A nanobody against a thioredoxin family protein

The binder covers a patch of loops and helices on a thioredoxin family protein from the Bacteroidota/Chlorobiota group. The patch includes a glycine-rich loop with a lysine nearby, a helix bearing greasy and acidic side chains, and a loop with two methionines and a threonine.

The target: MKNVAILGSGCSKCKVLEQRLQDLKAAHALDISVVKVTDLEQIISHGVMMTPGLVIDGQLKSVGTVPKDSQLLEWLKE

The starting nanobody: DVQLQASGGGSVQAGGSLRLSCVASQNISIFSFVGWYRQVPGSQRERVALIEGDITTYAGSVEGRFTISRDNAKNSIYLQMNNLKPEDSAVYYCRAINGGDYWGQGTQVTVSS

The two are predicted to dock like this:
């Protein structure tokens, strides 16, 4: 099981990324846990100064964007 | 570089109101976070209010009494403080985050009983 954290919740890209991950999880039966990190100091501690941040198994994968589905699937299936 | 200028502090009796302003040198519409913090001497700065996108949060001690807002046209962040209490006395700092973490210089609020 991969642990996926979305850093940020109030921005439009944050909401799109969350929905995209949940949709991919269901469509591909991915064994992932998706949680949101909404506390600003926790977000900054990952080095993220622009939401959303995407963390997979403790590794920061993207900042400030919603990655394409193909990139998300690649990270989630490795 | 972004500069934030905080103003609007002052002395007021308990139960009174103040409105803090924070003017940014750049367009604030691009900031992922804008907020107000406060600090009494010898303590860490504590978050008072924060806007992230369309979500606004408040410290429990000020909820219902304080309102944060932003006016993108004026590059300004505001804190309306109502029903002030002596424990609200502090230096108030605005904060903005987008690619960098920027703080205003602070404005003193003193609430006398």
């Amino acid at each position: 099981m991969k642990n996926v954290a979305i850093l940020g919740s109030g921005c439009s890209k944050c909401k799109v990324l969350e929905q995209r991950l949940q949709d991919l999880k269901a469509a591909h039966a991915l064994d992932i846990s998706v949680v949101k990190v909404t506390d600003l100091e926790q977000i900054i501690s990952h080095g993220v100064m622009m939401t959303p941040g995407l963390v997979i198994d403790g590794q920061l994968k993207s900042v400030g964007t919603v990655p394409k589905d193909s990139q998300l699937l690649e990270w989630l299936k490795e | 570089d972004v500069q934030l200028q905080a103003s609007g502090g002052g002395s007021v009796q308990a139960g009174g109101s103040l409105r803090l302003s924070c003017v940014a040198s750049q367009n604030i519409s691009i900031f992922s976070f804008v907020g107000w913090y406060r600090q009494v001497p010898g303590s860490q700065r504590e978050r008072v209010a924060l806007i992230e996108g369309d979500i606004t949060t408040y410290a429990g001690s000020v909820e219902g009494r304080f309102t944060i807002s932003r006016d993108n046209a004026k590059n300004s962040i505001y804190l309306q403080m109502n029903n002030l209490k002596p424990e609200d006395s502090a230096v108030y700092y605005c904060r903005a985050i987008n690619g960098g973490d920027y703080w205003g210089q602070g404005t003193q609020v003193t609430v006398s009983s």

Every structure and binding outcome here comes from computation, not measurement. Residues are numbered sequentially along each chain, without an antibody scheme. Each step mutates the template, meaning the best design so far.

Q: Does I97→R, in CDR3, help or harm binding?

A: It harms predicted binding badly. The binder's I97 rests against target L40 and M49, and with arginine no reliable pose emerges. A charge is probably costly between those greasy side chains.

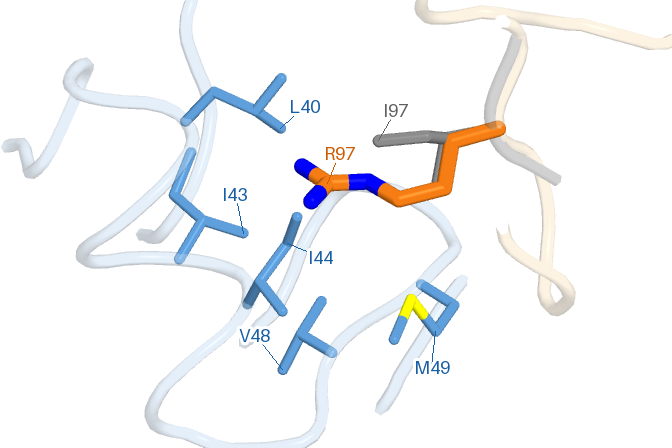
I97→R laid onto the template's pose near target L40 and M49, with the old side chain gray, the new one orange and target residues blue. The close-ups each come from a single predicted structure, whose polar contacts are dashed; the text goes by what most predictions agree on, which may be fewer bonds.

Q: Does G53→Y, in CDR2, enhance affinity over the template?

A: No, predicted affinity is diminished. The glycine only grazes target G10 and C11, and the tyrosine variant cannot be placed with confidence. This turn may need glycine's small size or flexibility.

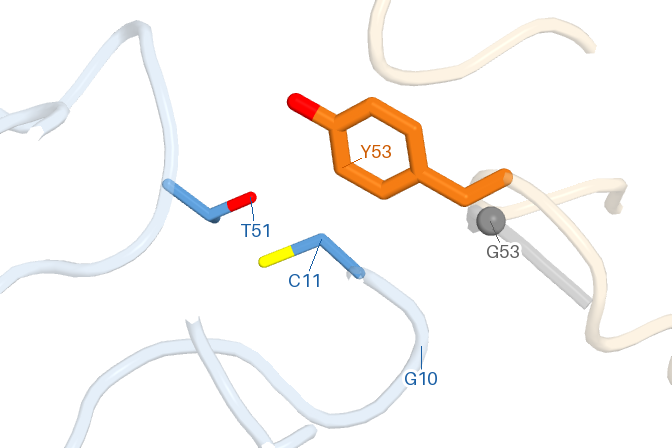
G53→Y beside target G10, C11 and T51.

Q: Does R95→P, in CDR3, retain, exceed or fall short of the template's binding?

A: It falls short in the prediction. The arginine forms a salt bridge with target E41, whereas the variant has no dependable pose. Proline removes the charge and may also distort the strand, so the bridge need not be the cause.

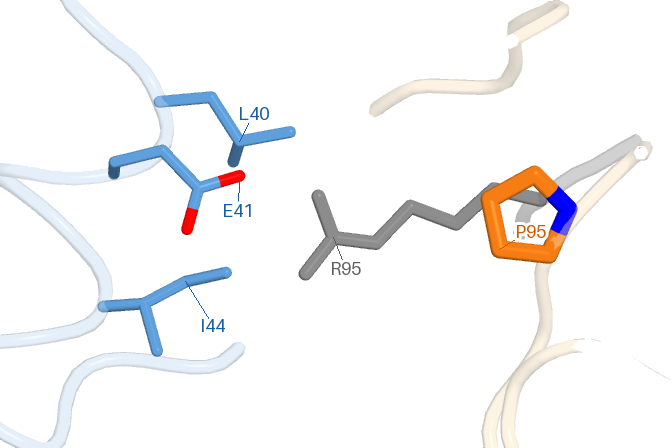
R95→P laid onto the template's pose near target L40, E41 and I44.

Q: Is F33→W, in CDR1, worth synthesizing for tighter binding?

A: Likely so, since predicted binding improves. Phenylalanine contacts target L40 and T51, while tryptophan keeps both and reaches I43, M49 and M50. The larger ring seems to fill this hydrophobic patch more fully. W33 joins the template.

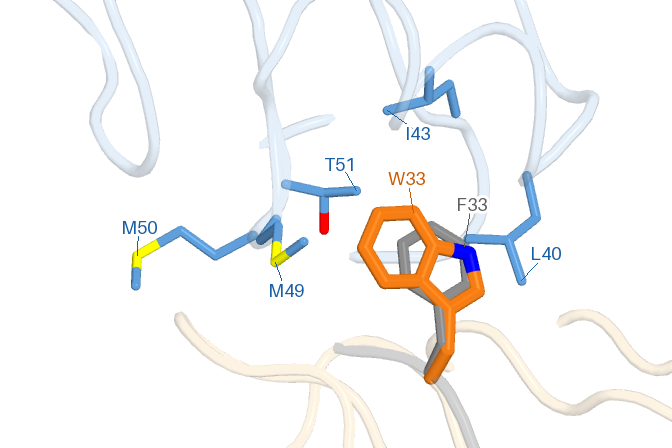
F33→W among target L40, I43, M49, M50 and T51.

Q: Does E52→H, in CDR2, help or harm?

A: It harms this template's predicted binding severely. The glutamate lies against target G8 and G10 and hydrogen bonds to the backbone of S9 and G10. With histidine the pose is uncertain, perhaps because that loop loses an acidic partner for its backbone amides.

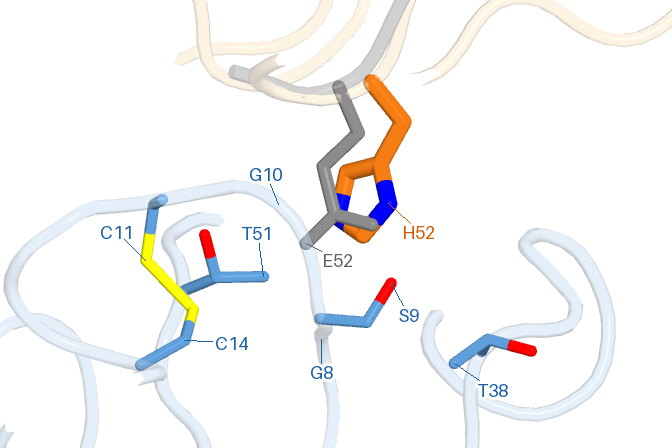
E52→H beside target G8, S9, G10 and T51.

Q: Does G99→M, in CDR3, enhance affinity?

A: No, computed affinity drops. Methionine keeps glycine's backbone hydrogen bond with target M49 and adds contact with target M50, but the binder's D101 comes away from M49. The side chain may gain its contact by displacing the rest of the loop.

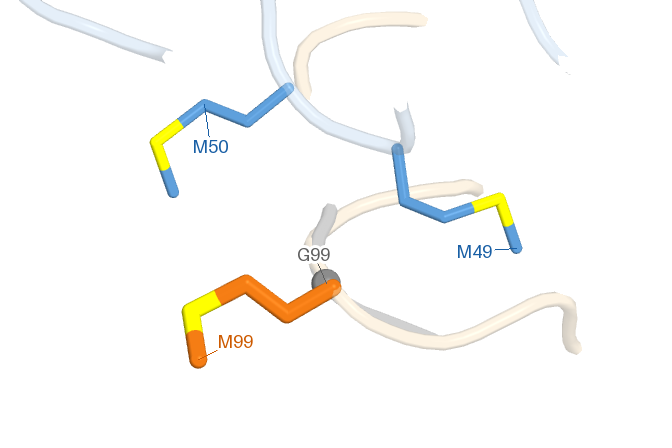
G99→M beside target M49 and M50.

Q: Does G53→D match, exceed or fall short of the template?

A: Its predicted binding falls short. Aspartate presses on target G10 and C11, which glycine only brushes, and hydrogen bonds to the backbone of target S12. The binder's E52 gains a bond to target S9, but the binder's E52 and D54 both lose their bonds to target G10, and D54 loses its salt bridge with target K15. The new contacts apparently cost more than they bring.

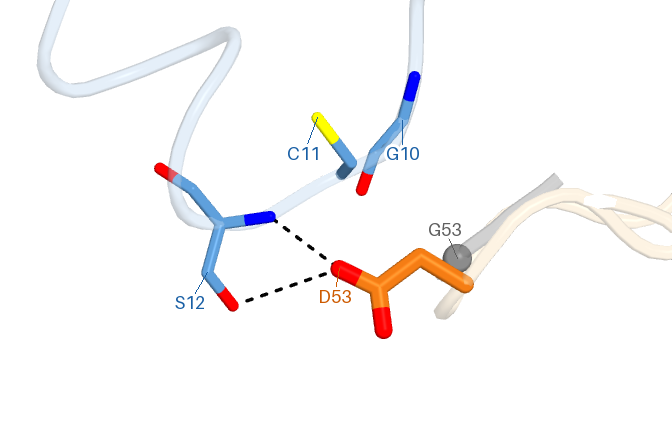
G53→D beside target G10, C11 and S12.

Q: Is W33→L + I97→L + N98→V worth making for a tighter grip?

A: No, it is predicted to bind far worse. The binder's W33 and I97 cover the patch around target L40 and M49, while its N98 skims target M49 and M50. The variant finds no convincing pose. Losing the large ring is a plausible cause, but the three mutations cannot be separated.

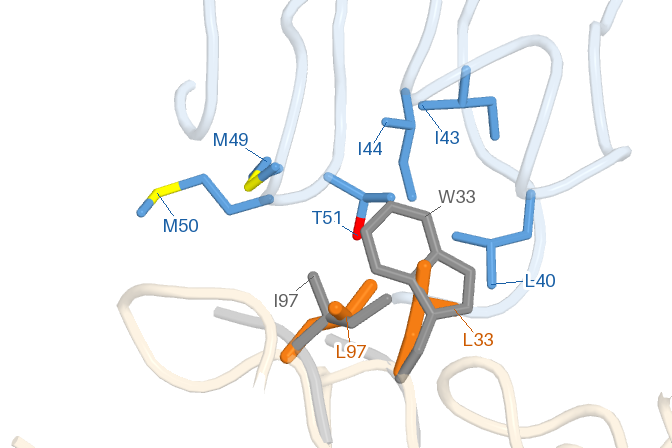
W33→L + I97→L laid onto the template's pose near target L40, I43 and M49.

Q: Does I55→D, in CDR2, help or harm?

A: It helps, by the prediction. Isoleucine simply leans on target S9 and G10. Aspartate still touches G10 and adds hydrogen bonds to S9 and the G10 backbone, so a polar group seems to suit this loop. The binder's E52 shifts its packing from target G10 to T51, and its N98 settles against target M50. D55 is carried forward.

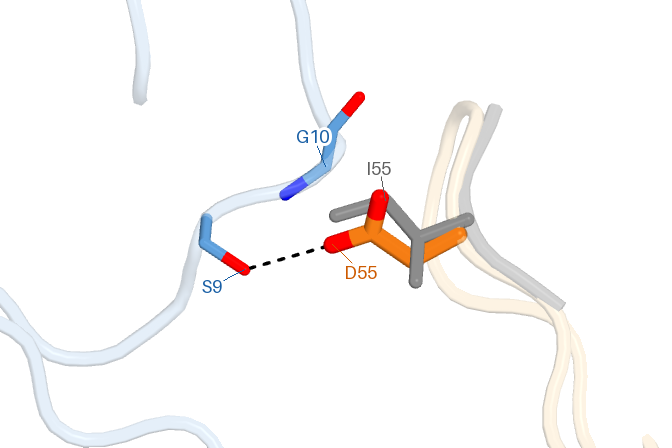
I55→D beside target S9 and G10.

Q: Does G53→N raise affinity above the template's?

A: No, predicted affinity falls steeply. Where glycine lightly meets target G10 and C11, asparagine leaves no trustworthy pose. Aromatic, acidic and neutral polar replacements all lose, suggesting that the turn depends on glycine itself.

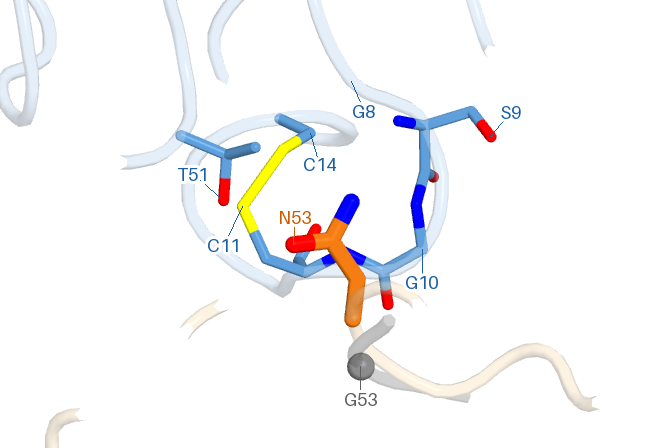
G53→N laid onto the template's pose near target G10 and C11.

Q: Does D54→H, in CDR2, retain, exceed or fall short of the template's binding?

A: It falls short, as computed. The backbone hydrogen bond with target G10 survives, but the salt bridge with target K15 goes, as does the contact of binder E52 with target T51. The negative charge facing that lysine probably matters.

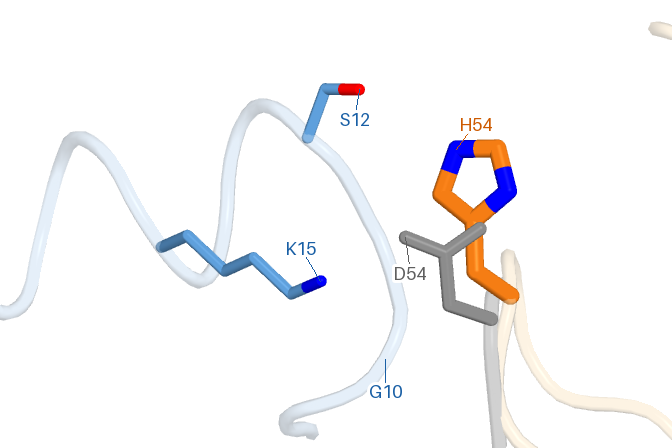
D54→H beside target G10, S12 and K15.

Q: Is E52→H worth synthesizing on the present template?

A: Yes, likely, because predicted binding now improves. Glutamate touches target G8, S9 and T51 and bonds to the S9 and G10 backbone. Histidine lies against all four, keeps the G10 bond and exchanges the S9 bond for one to T51, although the binder's S32 and W33 lose contact with target M50. Only I55→D separates this step from the earlier attempt. Perhaps D55 now supplies the acid that the loop favors, freeing position 52 for a ring. H52 enters the template.

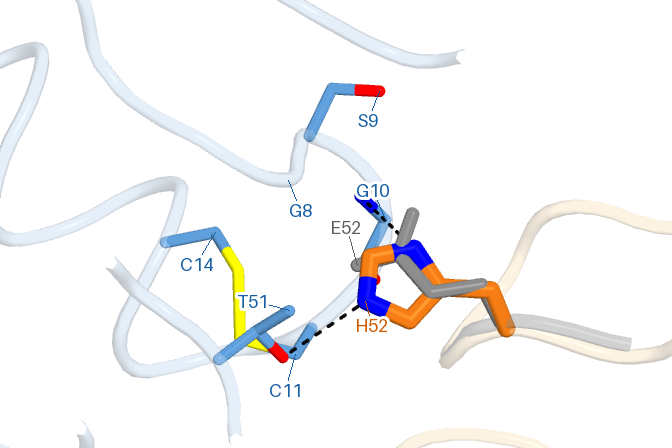
E52→H beside target G8, S9, G10 and T51.

Q: Does I28→V, in CDR1, help or harm?

A: Neither, really: predicted binding is about the same. Neither side chain makes lasting contact with the target, and the template keeps I28.

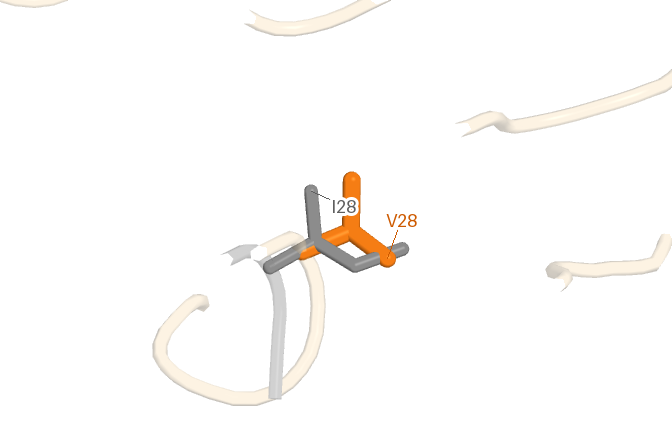
I28→V, with no target residue close enough to draw.

Q: Does G100→I, in CDR3, enhance affinity?

A: No, modelled affinity is diminished. Both residues merely brush target M49. Across the interface, the binder's H52 swaps packing on target S9 for a bond to its backbone and loses its bond to target T51. The binder may shift a little, but the local contacts do not explain the loss.

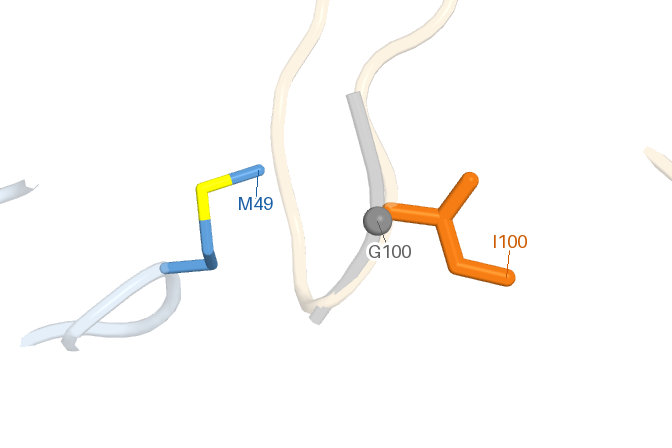
G100→I beside target M49.

Q: Does G99→S equal, exceed or fall short of the template?

A: Its predicted binding falls far short. Glycine's backbone hydrogen bond with target M49 disappears, and serine hardly reaches M49 or M50. Binder D101 also leaves target M49, and binder H52 stops packing against target S9. With methionine losing too, this loop position seems to accommodate side chains poorly.

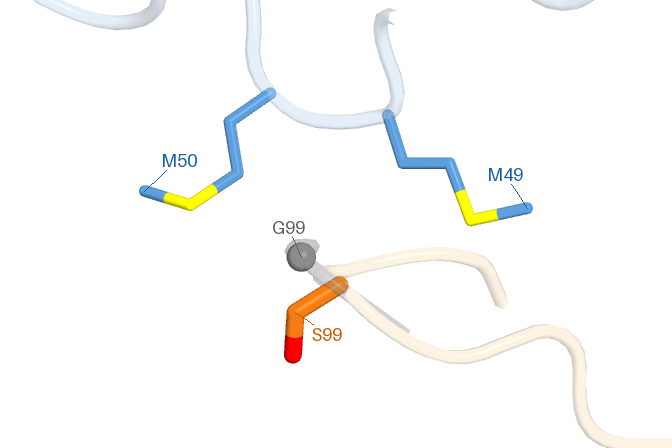
G99→S beside target M49 and M50.

Q: Is W33→N worth making if the goal is tighter binding?

A: No, it is expected to bind much worse. Tryptophan spans target L40, I43, M49 and T51, and the asparagine variant has no settled pose. A small polar amide presumably cannot cover that largely greasy surface.

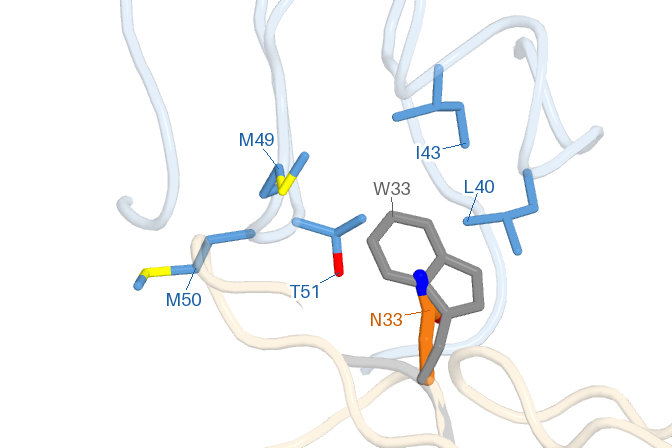
W33→N laid onto the template's pose near target L40, I43, M49 and T51.

Q: Does V34→L + N98→G + G100→K, spanning CDR1 and CDR3, help or harm?

A: It helps predicted binding. Position 34 has no steady target contact before or after, glycine at 98 gives up close packing against target M50, and lysine at 100 only grazes target M49, as glycine does. The salt bridge from binder R95 to target E41 is lost as well. These contacts do not explain the gain, and no single mutation can take the credit. All three join the template.

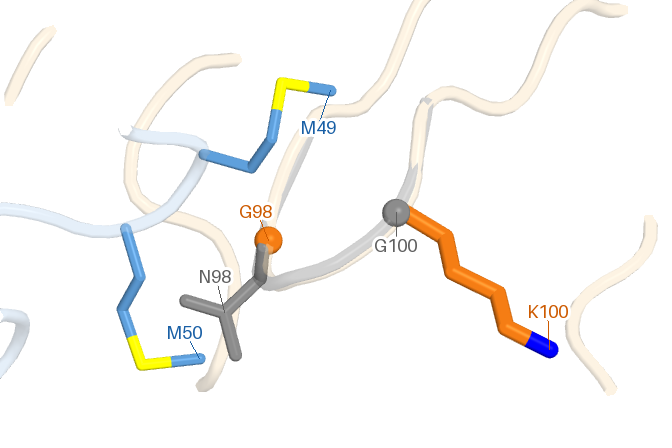
N98→G + G100→K beside target M49 and M50.

Q: Does D101→E, in CDR3, enhance affinity?

A: No, predicted affinity is comparable. Aspartate rests on target M49 and the longer glutamate scarcely meets it, suggesting that this contact alone contributes little. The template keeps D101.

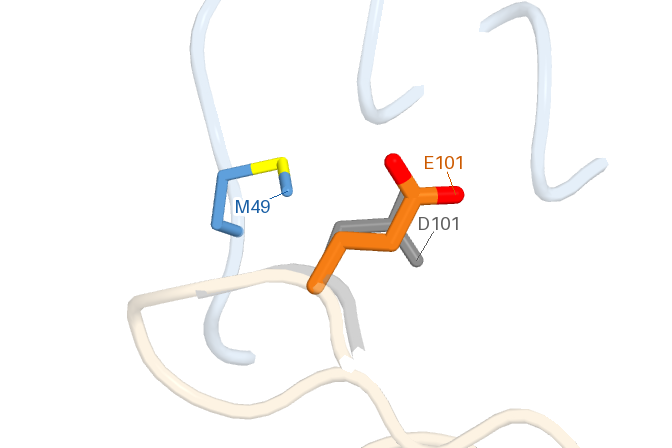
D101→E beside target M49.

The best design carries F33→W + V34→L + E52→H + I55→D + N98→G + G100→K. It is predicted to bind far better than the start, with a confidently modelled interface.

Its sequence: DVQLQASGGGSVQAGGSLRLSCVASQNISIFSWLGWYRQVPGSQRERVALIHGDDTTYAGSVEGRFTISRDNAKNSIYLQMNNLKPEDSAVYYCRAIGGKDYWGQGTQVTVSS

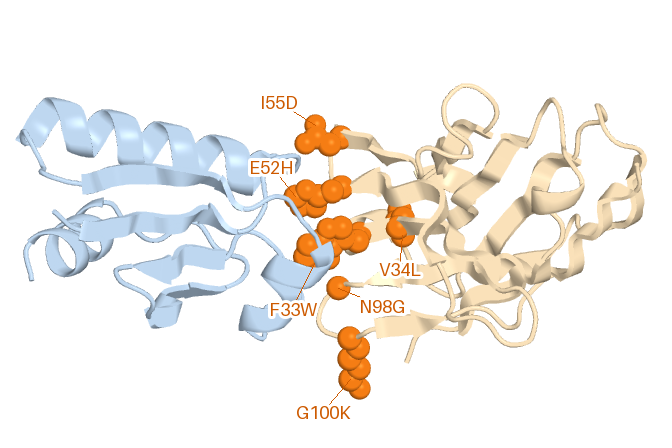
The whole final complex, with the target pale blue, the binder pale orange and side chains that differ from the start as orange spheres.

What, then, does this target want? Over the hydrophobic patch around its L40, I43 and M49, the predictions favor a large aromatic at binder position 33, accompanied by nonpolar I97 and L50. Along the target's G8 to G10 loop they favor hydrogen bonding partners: the binder's D55, its D54, which also pairs with target K15, and its H52, provided D55 is present. In the final model, binder S32 also bonds to target T51 and framework R47 pairs with target D39, though neither is tested by mutation.

The predictions also favor keeping glycine at binder positions 53 and 99, where even side chains that add contacts lose ground. They disfavor a small polar residue at 33, arginine at 97, proline at 95, isoleucine at 100 and replacing the acid at 54 with histidine.